# Substitutions at a nanobody interface with a TnsA-like endonuclease subunit

The target is the TnsA-like heteromeric transposase endonuclease subunit from Actinomycetes, possibly a single domain of it.

Target sequence: MGDAVVALDRVPADDFGFTLSLRDAAGGDRFVRLRQCGHLTLEQAAPVRTFRWSRGLGHFPGWWSVTTGHHVGYESWLERDHVRALDFDRDVVGIASQPFWLHWSDGRRKRRHTPDYFARLTDGSGAVIDVRADDAIEPKDAEAFAVTAQACEQVGWRYRRVGVLDPVLAENVRTE

Starting nanobody, numbered sequentially along the chain: EVQLVESGGGLVQAGGSLRLSCVASGITVRLLALAWYRQPPGNERDWVATIGGDLKFYADSVKGRFTVSRDNAKNTLYLQMNSLEPEDTATYYCWDYNNKIWGQGTLVTVSS

A model of the two together, with the target as the first chain:
């Protein structure tokens, strides 16, 4: 009884806590407070939403990741470039696409954001990546990215909002 | 209780500079995602800049001229405004995304 209530985000936002929700095995949501997520293997999380391609254009092919030994999804050519760059990065030992919803609210309005990637680093810490071209950032995106960056700071994760890769780096990752 | 108080507005000639401050009380600025908005006379509030973690975002109209920053020791958000233009005339507000709280505003008037 109380575990289900605690597992759902019923804690008021005025405690300044963040909550993650993850896809569980039954296809529902599992809620975890961000401060208590340190034991979770977020780099193995299943995507929490349907990729855009599967909603009307078919599923976008995944990138076969040497790092994970399986495919990692992407929703755009820009995302593909970045997942390839993560796979090339020697500090990255795990990659998950759309790994969770980050929830925040003031107790009256709920907000949520799913980052594009979570990467597990060699030192055991996490990195959260949002992929968005610089010229496509609207005020609501700035809010989501800023709040996510602040949440990451609370738990010692790196946060990056990344756009178009340097042409030399992009060419290198595309030829692999 | 969380409160945000802006200061540093005033009259300045075009091409000049001002630094606005937003002092927070009741919460630590380091823990917040924060923004500057401005309201030109007779218009709605427009987004200016946002800061969260180490990330900063700016509206196109102010990129290269304005810089948002914070000083955690002083619990203060700043907006450094350079190369001011008459179109920058507005009441400037700080905004706390986490608590959904506005400051009371500080008026900036840029004369030609």
């Amino acid at each position: 009884m109380g575990d289900a209530v605690v597992a759902l985000d019923r804690v008021p936002a005025d405690d300044f806590g963040f909550t993650l929700s993850l896809r569980d095995a039954a296809g529902g949501d599992r809620f975890v407070r961000l401060r208590q997520c340190g034991h979770l293997t977020l780099e193995q999380a299943a995507p929490v939403r349907t990729f855009r391609w599967s909603r009307g254009l078919g599923h976008f092919p995944g990138w076969w990741s040497v790092t994970t030994g399986h495919h990692v999804g992407y929703e755009s050519w820009l995302e593909r470039d970045h997942v390839r760059a993560l796979d090339f990065d020697r500090d990255v030992v795990g990659i998950a696409s759309q790994p969770f919803w980050l929830h925040w609210s003031d107790g009256r309005r709920k907000r949520r954001h799913t980052p594009d990637y979570f990467a597990r680093l060699t030192d055991g810490s996490g990195a959260v990546i949002d992929v968005r071209a610089d010229d496509a950032i609207e005020p609501k995106d700035a809010e989501a990215f800023a709040v996510t960056a602040q949440a990451c700071e609370q738990v010692g994760w790196r946060y990056r909002r990344v756009g178009v890769l340097d042409p030399v780096l992009a060419e290198n990752v595309r030829t692999e | 209780e969380v409160q945000l108080v802006e200061s540093g507005g005033g009259l300045v000639q075009a091409g000049g500079s001002l630094r606005l401050s937003c002092v927070a009380s009741g919460i630590t600025v380091r823990l917040l995602a924060l923004a500057w908005y401005r309201q030109p006379p007779g218009n709605e509030r427009d987004w200016v800049a946002t800061i969260g973690g180490d990330l900063k975002f700016y509206a196109d109209s102010v990129k290269g001229r304005f810089t948002v920053s914070r000083d955690n020791a002083k619990n203060t958000l700043y907006l450094q405004m350079n190369s001011l233009e008459p179109e920058d005339t507005a009441t400037y507000y700080c905004w706390d995304y986490n608590n959904k709280i506005w400051g009371q505003g500080t008026l900036v008037t840029v004369s030609s």

Structures and binding changes alike are predictions of a computational model, not observations.

## Round 1: G52->A

The first substitution is G52->A, in CDR2 of the binder. G52 has no side chain to offer and only grazes the target helix at A146, A149 and Q150.

Change: G52->A. Effect on the binder's predicted hold on the target: tighter. The variant becomes the incumbent.

A52 now rests against the target's A146, and the modelled pose shifts. Elsewhere, the binder's K63 hydrogen-bonds to the backbone of D134, N98 meets F16, and K100 hydrogen-bonds to the backbone of S105, while L55 loses A149. A small nonpolar methyl group probably suits the alanine-rich helix, though the shifted pose may matter as much.

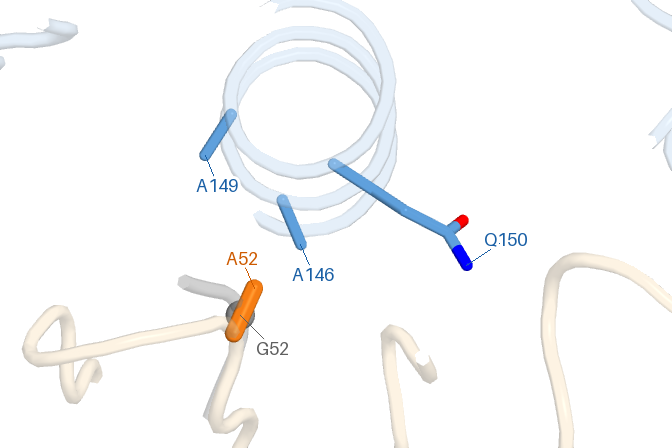
Close-up of G52->A, with the old side chain in gray, the new one in orange and target residues A146, A149 and Q150 in blue. Throughout, dashed lines are the polar contacts of just the one model drawn; only those that persist from model to model count as bonds in the text.

## Round 2: F57->L

F57, also in CDR2, sits against the target's I137, A142, F145 and R161. The substitution F57->L exchanges an aromatic ring for a smaller, still greasy side chain.

Predicted binding of this binder to the target, given F57->L, rises, and the variant replaces the incumbent.

L57 keeps I137, A142 and F145 but gives up R161. Its neighbor in the binder, L55, gains F145, A146 and A149. The likely reason is size: a smaller residue at 57 may let L55 settle more fully against the helix.

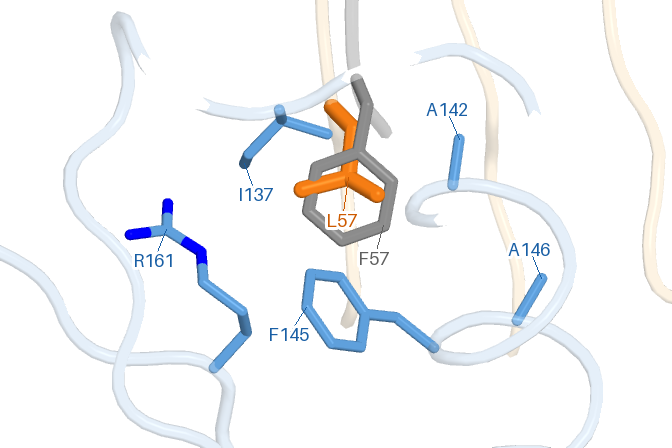
Close-up of F57->L, with target residues I137, A142, F145, A146 and R161.

## Round 3: L31->N, T50->S and L55->K

Three substitutions arrive together. In CDR1, L31->N alters a residue whose backbone hydrogen-bonds to Q150. In CDR2, T50->S alters one that lightly meets A142 and A146, and L55->K alters one that lies against F145, A146, A149 and Y159.

This trio is worth a look, because it is predicted to impair binding to the target severely. The incumbent stays.

The model no longer settles on a trustworthy placement for the binder, so there are no new contacts to interpret. A charged lysine in place of L55, on a largely nonpolar surface, is a plausible culprit, but the round cannot separate it from the other two.

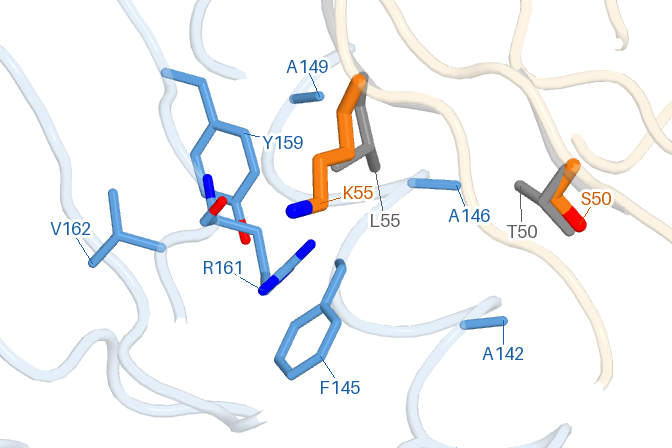
Close-up of L55->K and T50->S, the variant laid onto the earlier design's pose, with target residues A142, F145, A146, A149, Y159, R161 and V162.

## Round 4: R30->W

R30 in CDR1 forms a salt bridge with the target's E153. The substitution R30->W replaces its positive charge with a large, uncharged aromatic side chain.

Entry note: the R30->W variant of this binder is predicted to bind the target far less tightly than the incumbent, which is retained.

W30 finds no lasting partner on the target, and the whole pose moves. Two differences could be responsible, the lost charge and the added bulk, and this substitution alone does not distinguish them.

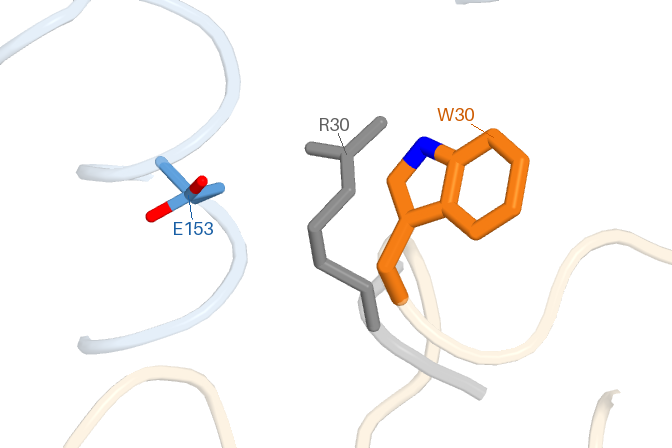
Close-up of R30->W, with target residue E153.

## Round 5: L32->M

L32, in CDR1, makes no lasting contact with the target. The substitution L32->M keeps the side chain nonpolar but makes it longer and more flexible.

Probably, by the model's estimate, L32->M leaves the binder holding the target just as tightly. The incumbent is unchanged.

M32 does reach the target's F16, in a loop. The extra contact brings no predicted benefit, a reminder that a new contact need not mean a better binder. The contacts do not show what offsets it.

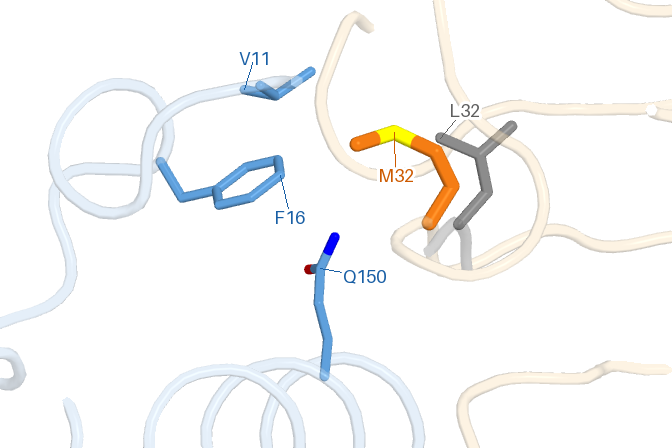
Close-up of L32->M, with target residues V11, F16 and Q150.

## Round 6: K100->E

K100 in CDR3 lies against D106, an acidic residue in a target loop. The substitution K100->E reverses the binder's charge at this point.

With K100->E, predicted binding comes out far weaker than for the incumbent, which carries forward.

E100 still lies against D106, but now two negative charges face each other, and the pose shifts. Repulsion between like charges is the likeliest explanation.

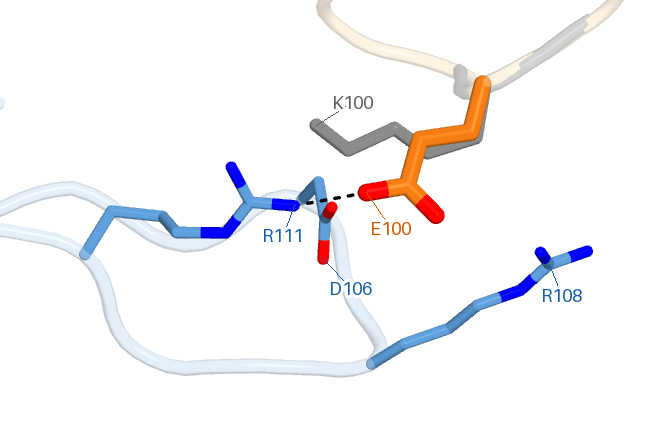
Close-up of K100->E, the old binder laid onto the new pose, with target residues D106, R108 and R111.

## Round 7: R30->S

This round returns to R30 and its salt bridge with E153. The substitution R30->S removes the charge, as tryptophan did, but leaves a small polar side chain.

Change: R30->S. Effect on the binder's predicted hold on the target: neither tighter nor looser. The incumbent stays in place.

S30 makes only slight contact with E153. Since the salt bridge can go at little predicted cost, its loss alone probably does not account for the tryptophan result; bulk becomes the better suspect.

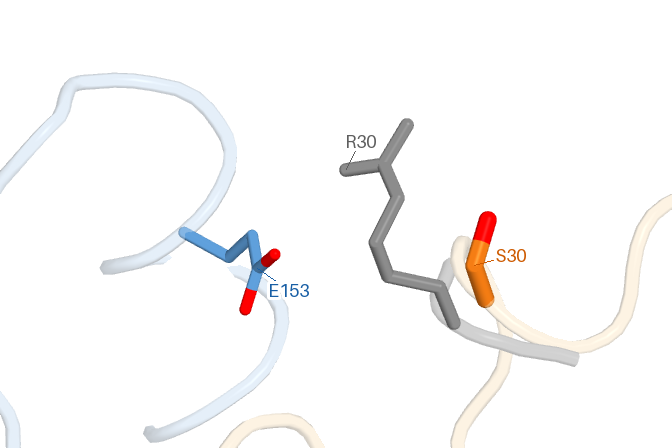
Close-up of R30->S, with target residue E153.

## Round 8: R30->Y

The same arginine, paired with E153, is exchanged once more. R30->Y introduces an aromatic ring that also carries a polar hydroxyl group.

Predicted binding of this binder to the target, given R30->Y, drops, though less steeply than with tryptophan. The incumbent is kept.

Y30 only brushes E153, and L55 loses its contact with A149. Serine is tolerated here while both large aromatics are not, which again suggests that size is the difficulty.

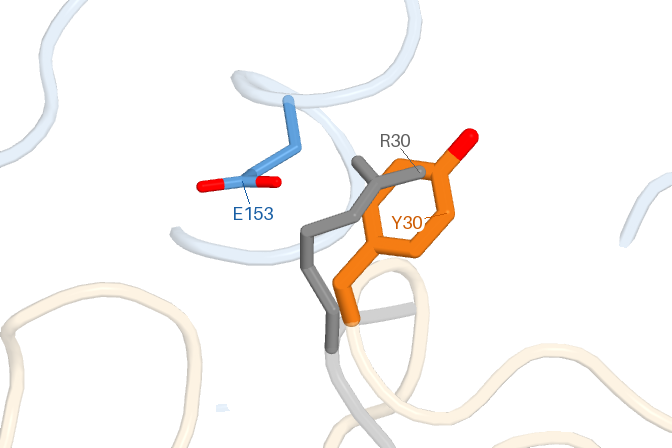
Close-up of R30->Y, with target residue E153.

## Round 9: A52->G, K56->T and L57->F

Three CDR2 substitutions are combined. A52->G and L57->F restore starting residues: A52 rests against A146, and L57 against I137, A142 and F145. K56->T changes a residue with no lasting target contact.

The combination is worth a look, because it is predicted to impair binding to the target. The incumbent holds its place.

G52 merely skims A146 and A149, and T56 remains without a partner. F57 recovers R161, L32 gains F16 and T50 gains A142, but L55 loses F145, A146 and A149 as the pose shifts. The larger ring at 57 may again crowd L55, although the shares of the three substitutions cannot be separated.

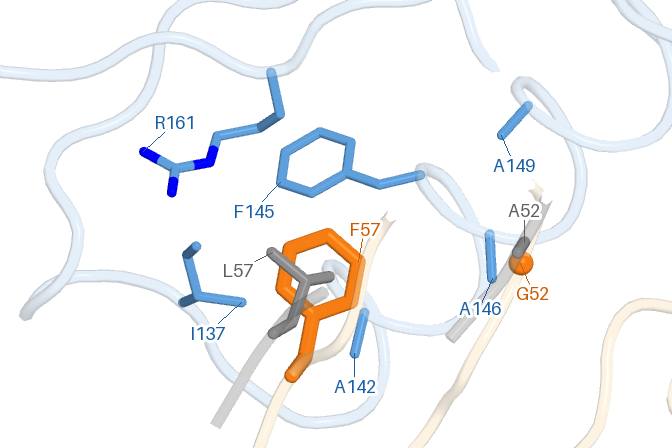
Close-up of L57->F and A52->G, with target residues I137, A142, F145, A146, A149 and R161.

## Round 10: L57->P

L57 touches I137, A142 and F145 on the target. The substitution L57->P brings in a residue whose side chain closes back onto its own backbone.

Entry note: the L57->P variant of this binder is predicted to bind the target far less tightly than the incumbent, which remains.

No dependable placement emerges for this variant. Proline is stiffer than leucine and offers a smaller nonpolar surface, so either the loop's shape or its contacts may suffer.

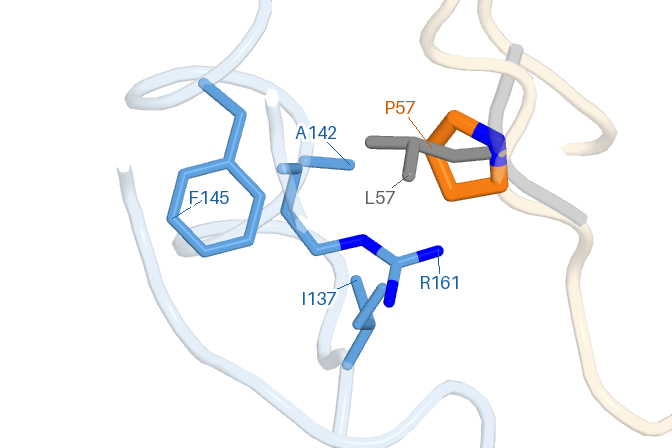
Close-up of L57->P, with target residues I137, A142, F145 and R161.

## Round 11: L55->Y

L55 is the CDR2 residue that spans F145, A146, A149 and Y159. The substitution L55->Y offers a bigger, aromatic side chain with a polar tip.

Probably, L55->Y leaves the binder holding the target far less tightly, according to the model. The incumbent is not displaced.

The predicted complex loses its definition, leaving no reliable new contacts. Tyrosine is likely too large, or too polar at its end, for the space that leucine fills.

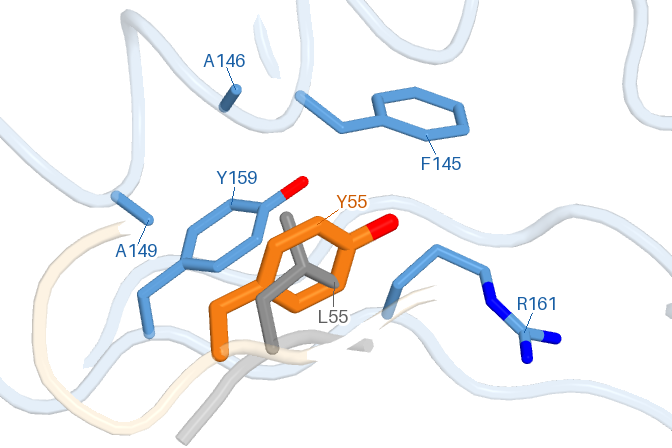
Close-up of L55->Y, with target residues F145, A146, A149, Y159 and R161.

## Round 12: A33->Q, L57->F and N98->P

This set spans all three binding loops. A33 in CDR1 lies against A146; L57 in CDR2 meets I137, A142 and F145; N98 in CDR3 lies against F16 and hydrogen-bonds to Q150. They become Q33, F57 and P98.

With A33->Q, L57->F and N98->P together, predicted binding comes out far weaker than for the incumbent, which stands.

The model cannot place this variant with confidence. F57 alone is an unlikely cause, since the incumbent of round 1 carries it and is well placed. Suspicion therefore falls on the longer, polar Q33, the rigid P98, or the combination.

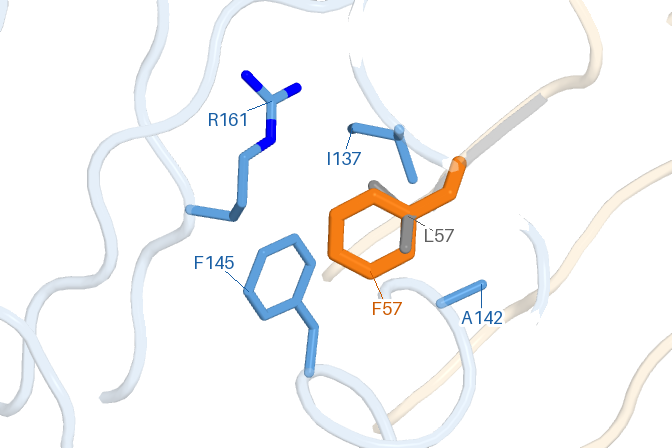
Close-up of L57->F, the variant laid onto the earlier design's pose, with target residues I137, A142, F145 and R161.

## Round 13: K56->A

K56, in CDR2, has no lasting contact with the target. K56->A trims its long, charged side chain to a methyl group.

Change: K56->A. Effect on the binder's predicted hold on the target: neither tighter nor looser. The incumbent is retained.

A56 is equally without a partner. The simplest inference is that this side chain lies outside the working interface.

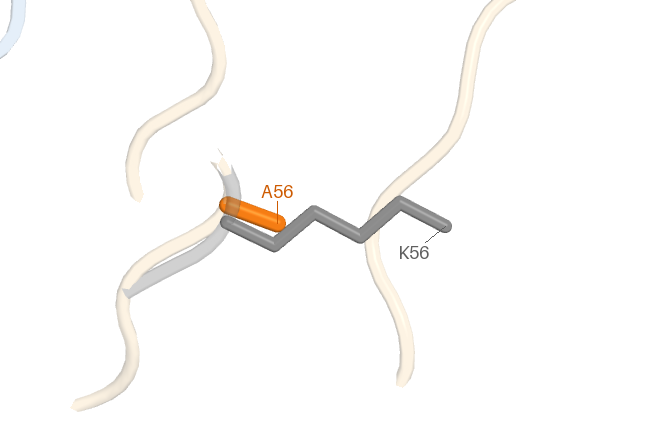
Close-up of K56->A, with no target residue close enough to be drawn.

## Round 14: L31->Y, L32->M and N98->S

Two neighboring CDR1 residues and one in CDR3 change at once. L31 hydrogen-bonds to Q150 through its backbone, L32 has no steady contact, and N98 touches F16 and hydrogen-bonds to Q150. The substitutions are L31->Y, L32->M and N98->S.

Predicted binding of this binder to the target, given these three substitutions, rises. The variant becomes the incumbent.

Y31 lies against E153, M32 against Q150, and S98 preserves both contacts of N98. Nearby, I27 gains A13, and T28 gains two hydrogen bonds to D14, one through its backbone. L32->M alone is neutral in round 5, so the gain probably needs Y31, S98 or the combination; which one remains open.

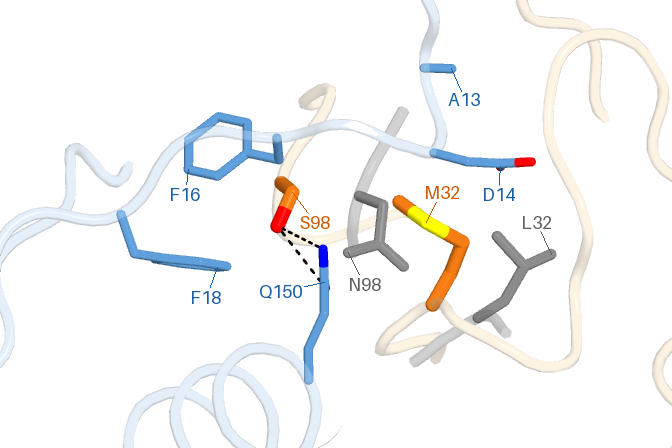
Close-up of N98->S and L32->M, with target residues A13, D14, F16, F18 and Q150.

## Round 15: T50->D

T50 in CDR2 makes light contact with A142 and A146. The substitution T50->D puts a negative charge at this spot.

T50->D is worth a look, because it is predicted to impair binding to the target badly. The incumbent survives.

The modelled binder has no trustworthy position. A charged group facing small nonpolar alanines, with no opposite charge evident to pair with it, is a likely reason.

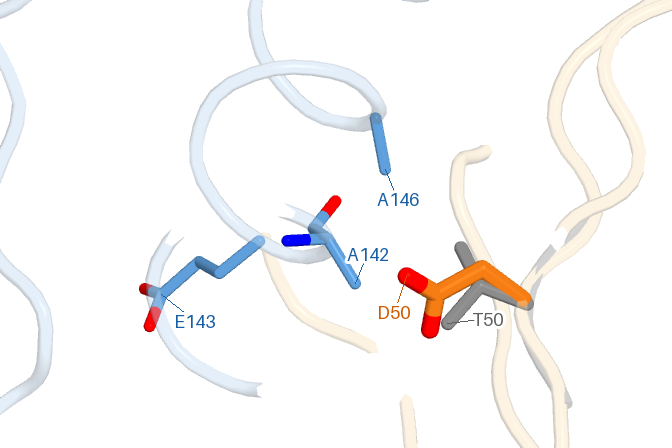
Close-up of T50->D, the variant laid onto the earlier design's pose, with target residues A142, E143 and A146.

## Round 16: G53->A

G53, next to A52 in CDR2, makes slight contact with E153. The substitution G53->A adds a single methyl group.

Entry note: the G53->A variant of this binder is predicted to bind the target about as tightly as the incumbent, which is kept.

A53 touches E153 and A149, both lightly. The methyl group evidently fits in the model, but it probably gains too little contact to matter.

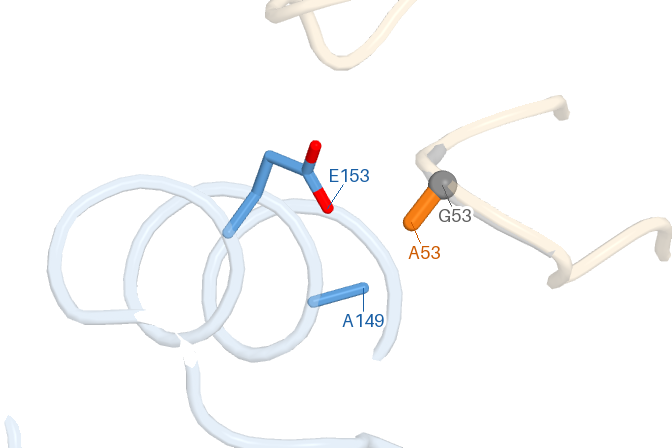
Close-up of G53->A, with target residues A149 and E153.

## Round 17: G26->L, Y31->L and L55->I

Two CDR1 substitutions join one in CDR2. G26 lightly touches A13, Y31 lies against E153, and L55 covers F145, A146, A149 and Y159. They become L26, L31 and I55.

Probably, this trio leaves the binder holding the target far less tightly, as the model sees it. The incumbent remains.

L26 finds no steady partner, L31 returns to a backbone hydrogen bond with Q150, and I55 keeps only A146. The pose shifts, and I27 and T28 lose their contacts with A13 and D14. The reduced contact at 55 fits the result, but no single substitution can be blamed.

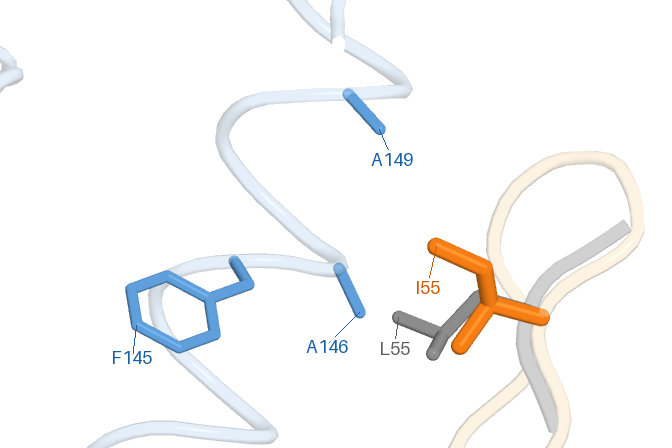
Close-up of L55->I, the old binder laid onto the new pose, with target residues F145, A146 and A149.

## The final design

The best design is the incumbent from round 14. It differs from the start by L31->Y, L32->M, G52->A, F57->L and N98->S, and its predicted binding is far stronger than that of the starting nanobody.

Final binder sequence: EVQLVESGGGLVQAGGSLRLSCVASGITVRYMALAWYRQPPGNERDWVATIAGDLKLYADSVKGRFTVSRDNAKNTLYLQMNSLEPEDTATYYCWDYSNKIWGQGTLVTVSS

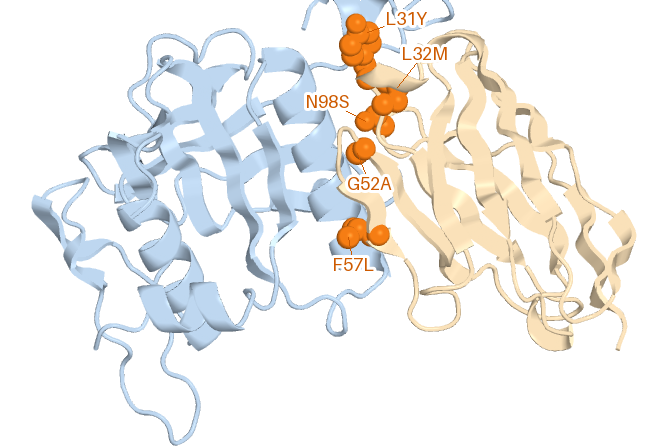
The whole final complex, with the target in pale blue, the binder in pale orange and the side chains that differ from the start shown as orange spheres.

## What this target wants from a binder

The predictions favor a compact, nonpolar CDR2 against the target helix that carries A142, F145, A146 and A149. Position 55 is best served by leucine: tyrosine fails alone, while lysine and isoleucine fail in company. Leucine at 57 is favored over phenylalanine, and proline is to be avoided. Alanine at 52 improves on glycine. Threonine at 50 touches the helix only lightly, yet aspartate there is predicted to be very damaging.

Around this core, charge and size set the limits. Near D106, position 100 favors a positive side chain and strongly disfavors a negative one. Opposite E153, position 30 accepts arginine or serine, but not the bulk of tyrosine or tryptophan. Positions 53 and 56 appear tolerant of alanine and offer little to gain.

The combination of Y31, M32 and S98 is favored as a set, accompanied by contacts from I27 and T28 to the loop at A13 and D14. Small A33 also sits well against A146; glutamine there and proline at 98 are doubtful, having been tried only together. W47, K63 and Y97 contribute modelled contacts too, but no substitution tests them, so their importance remains an inference.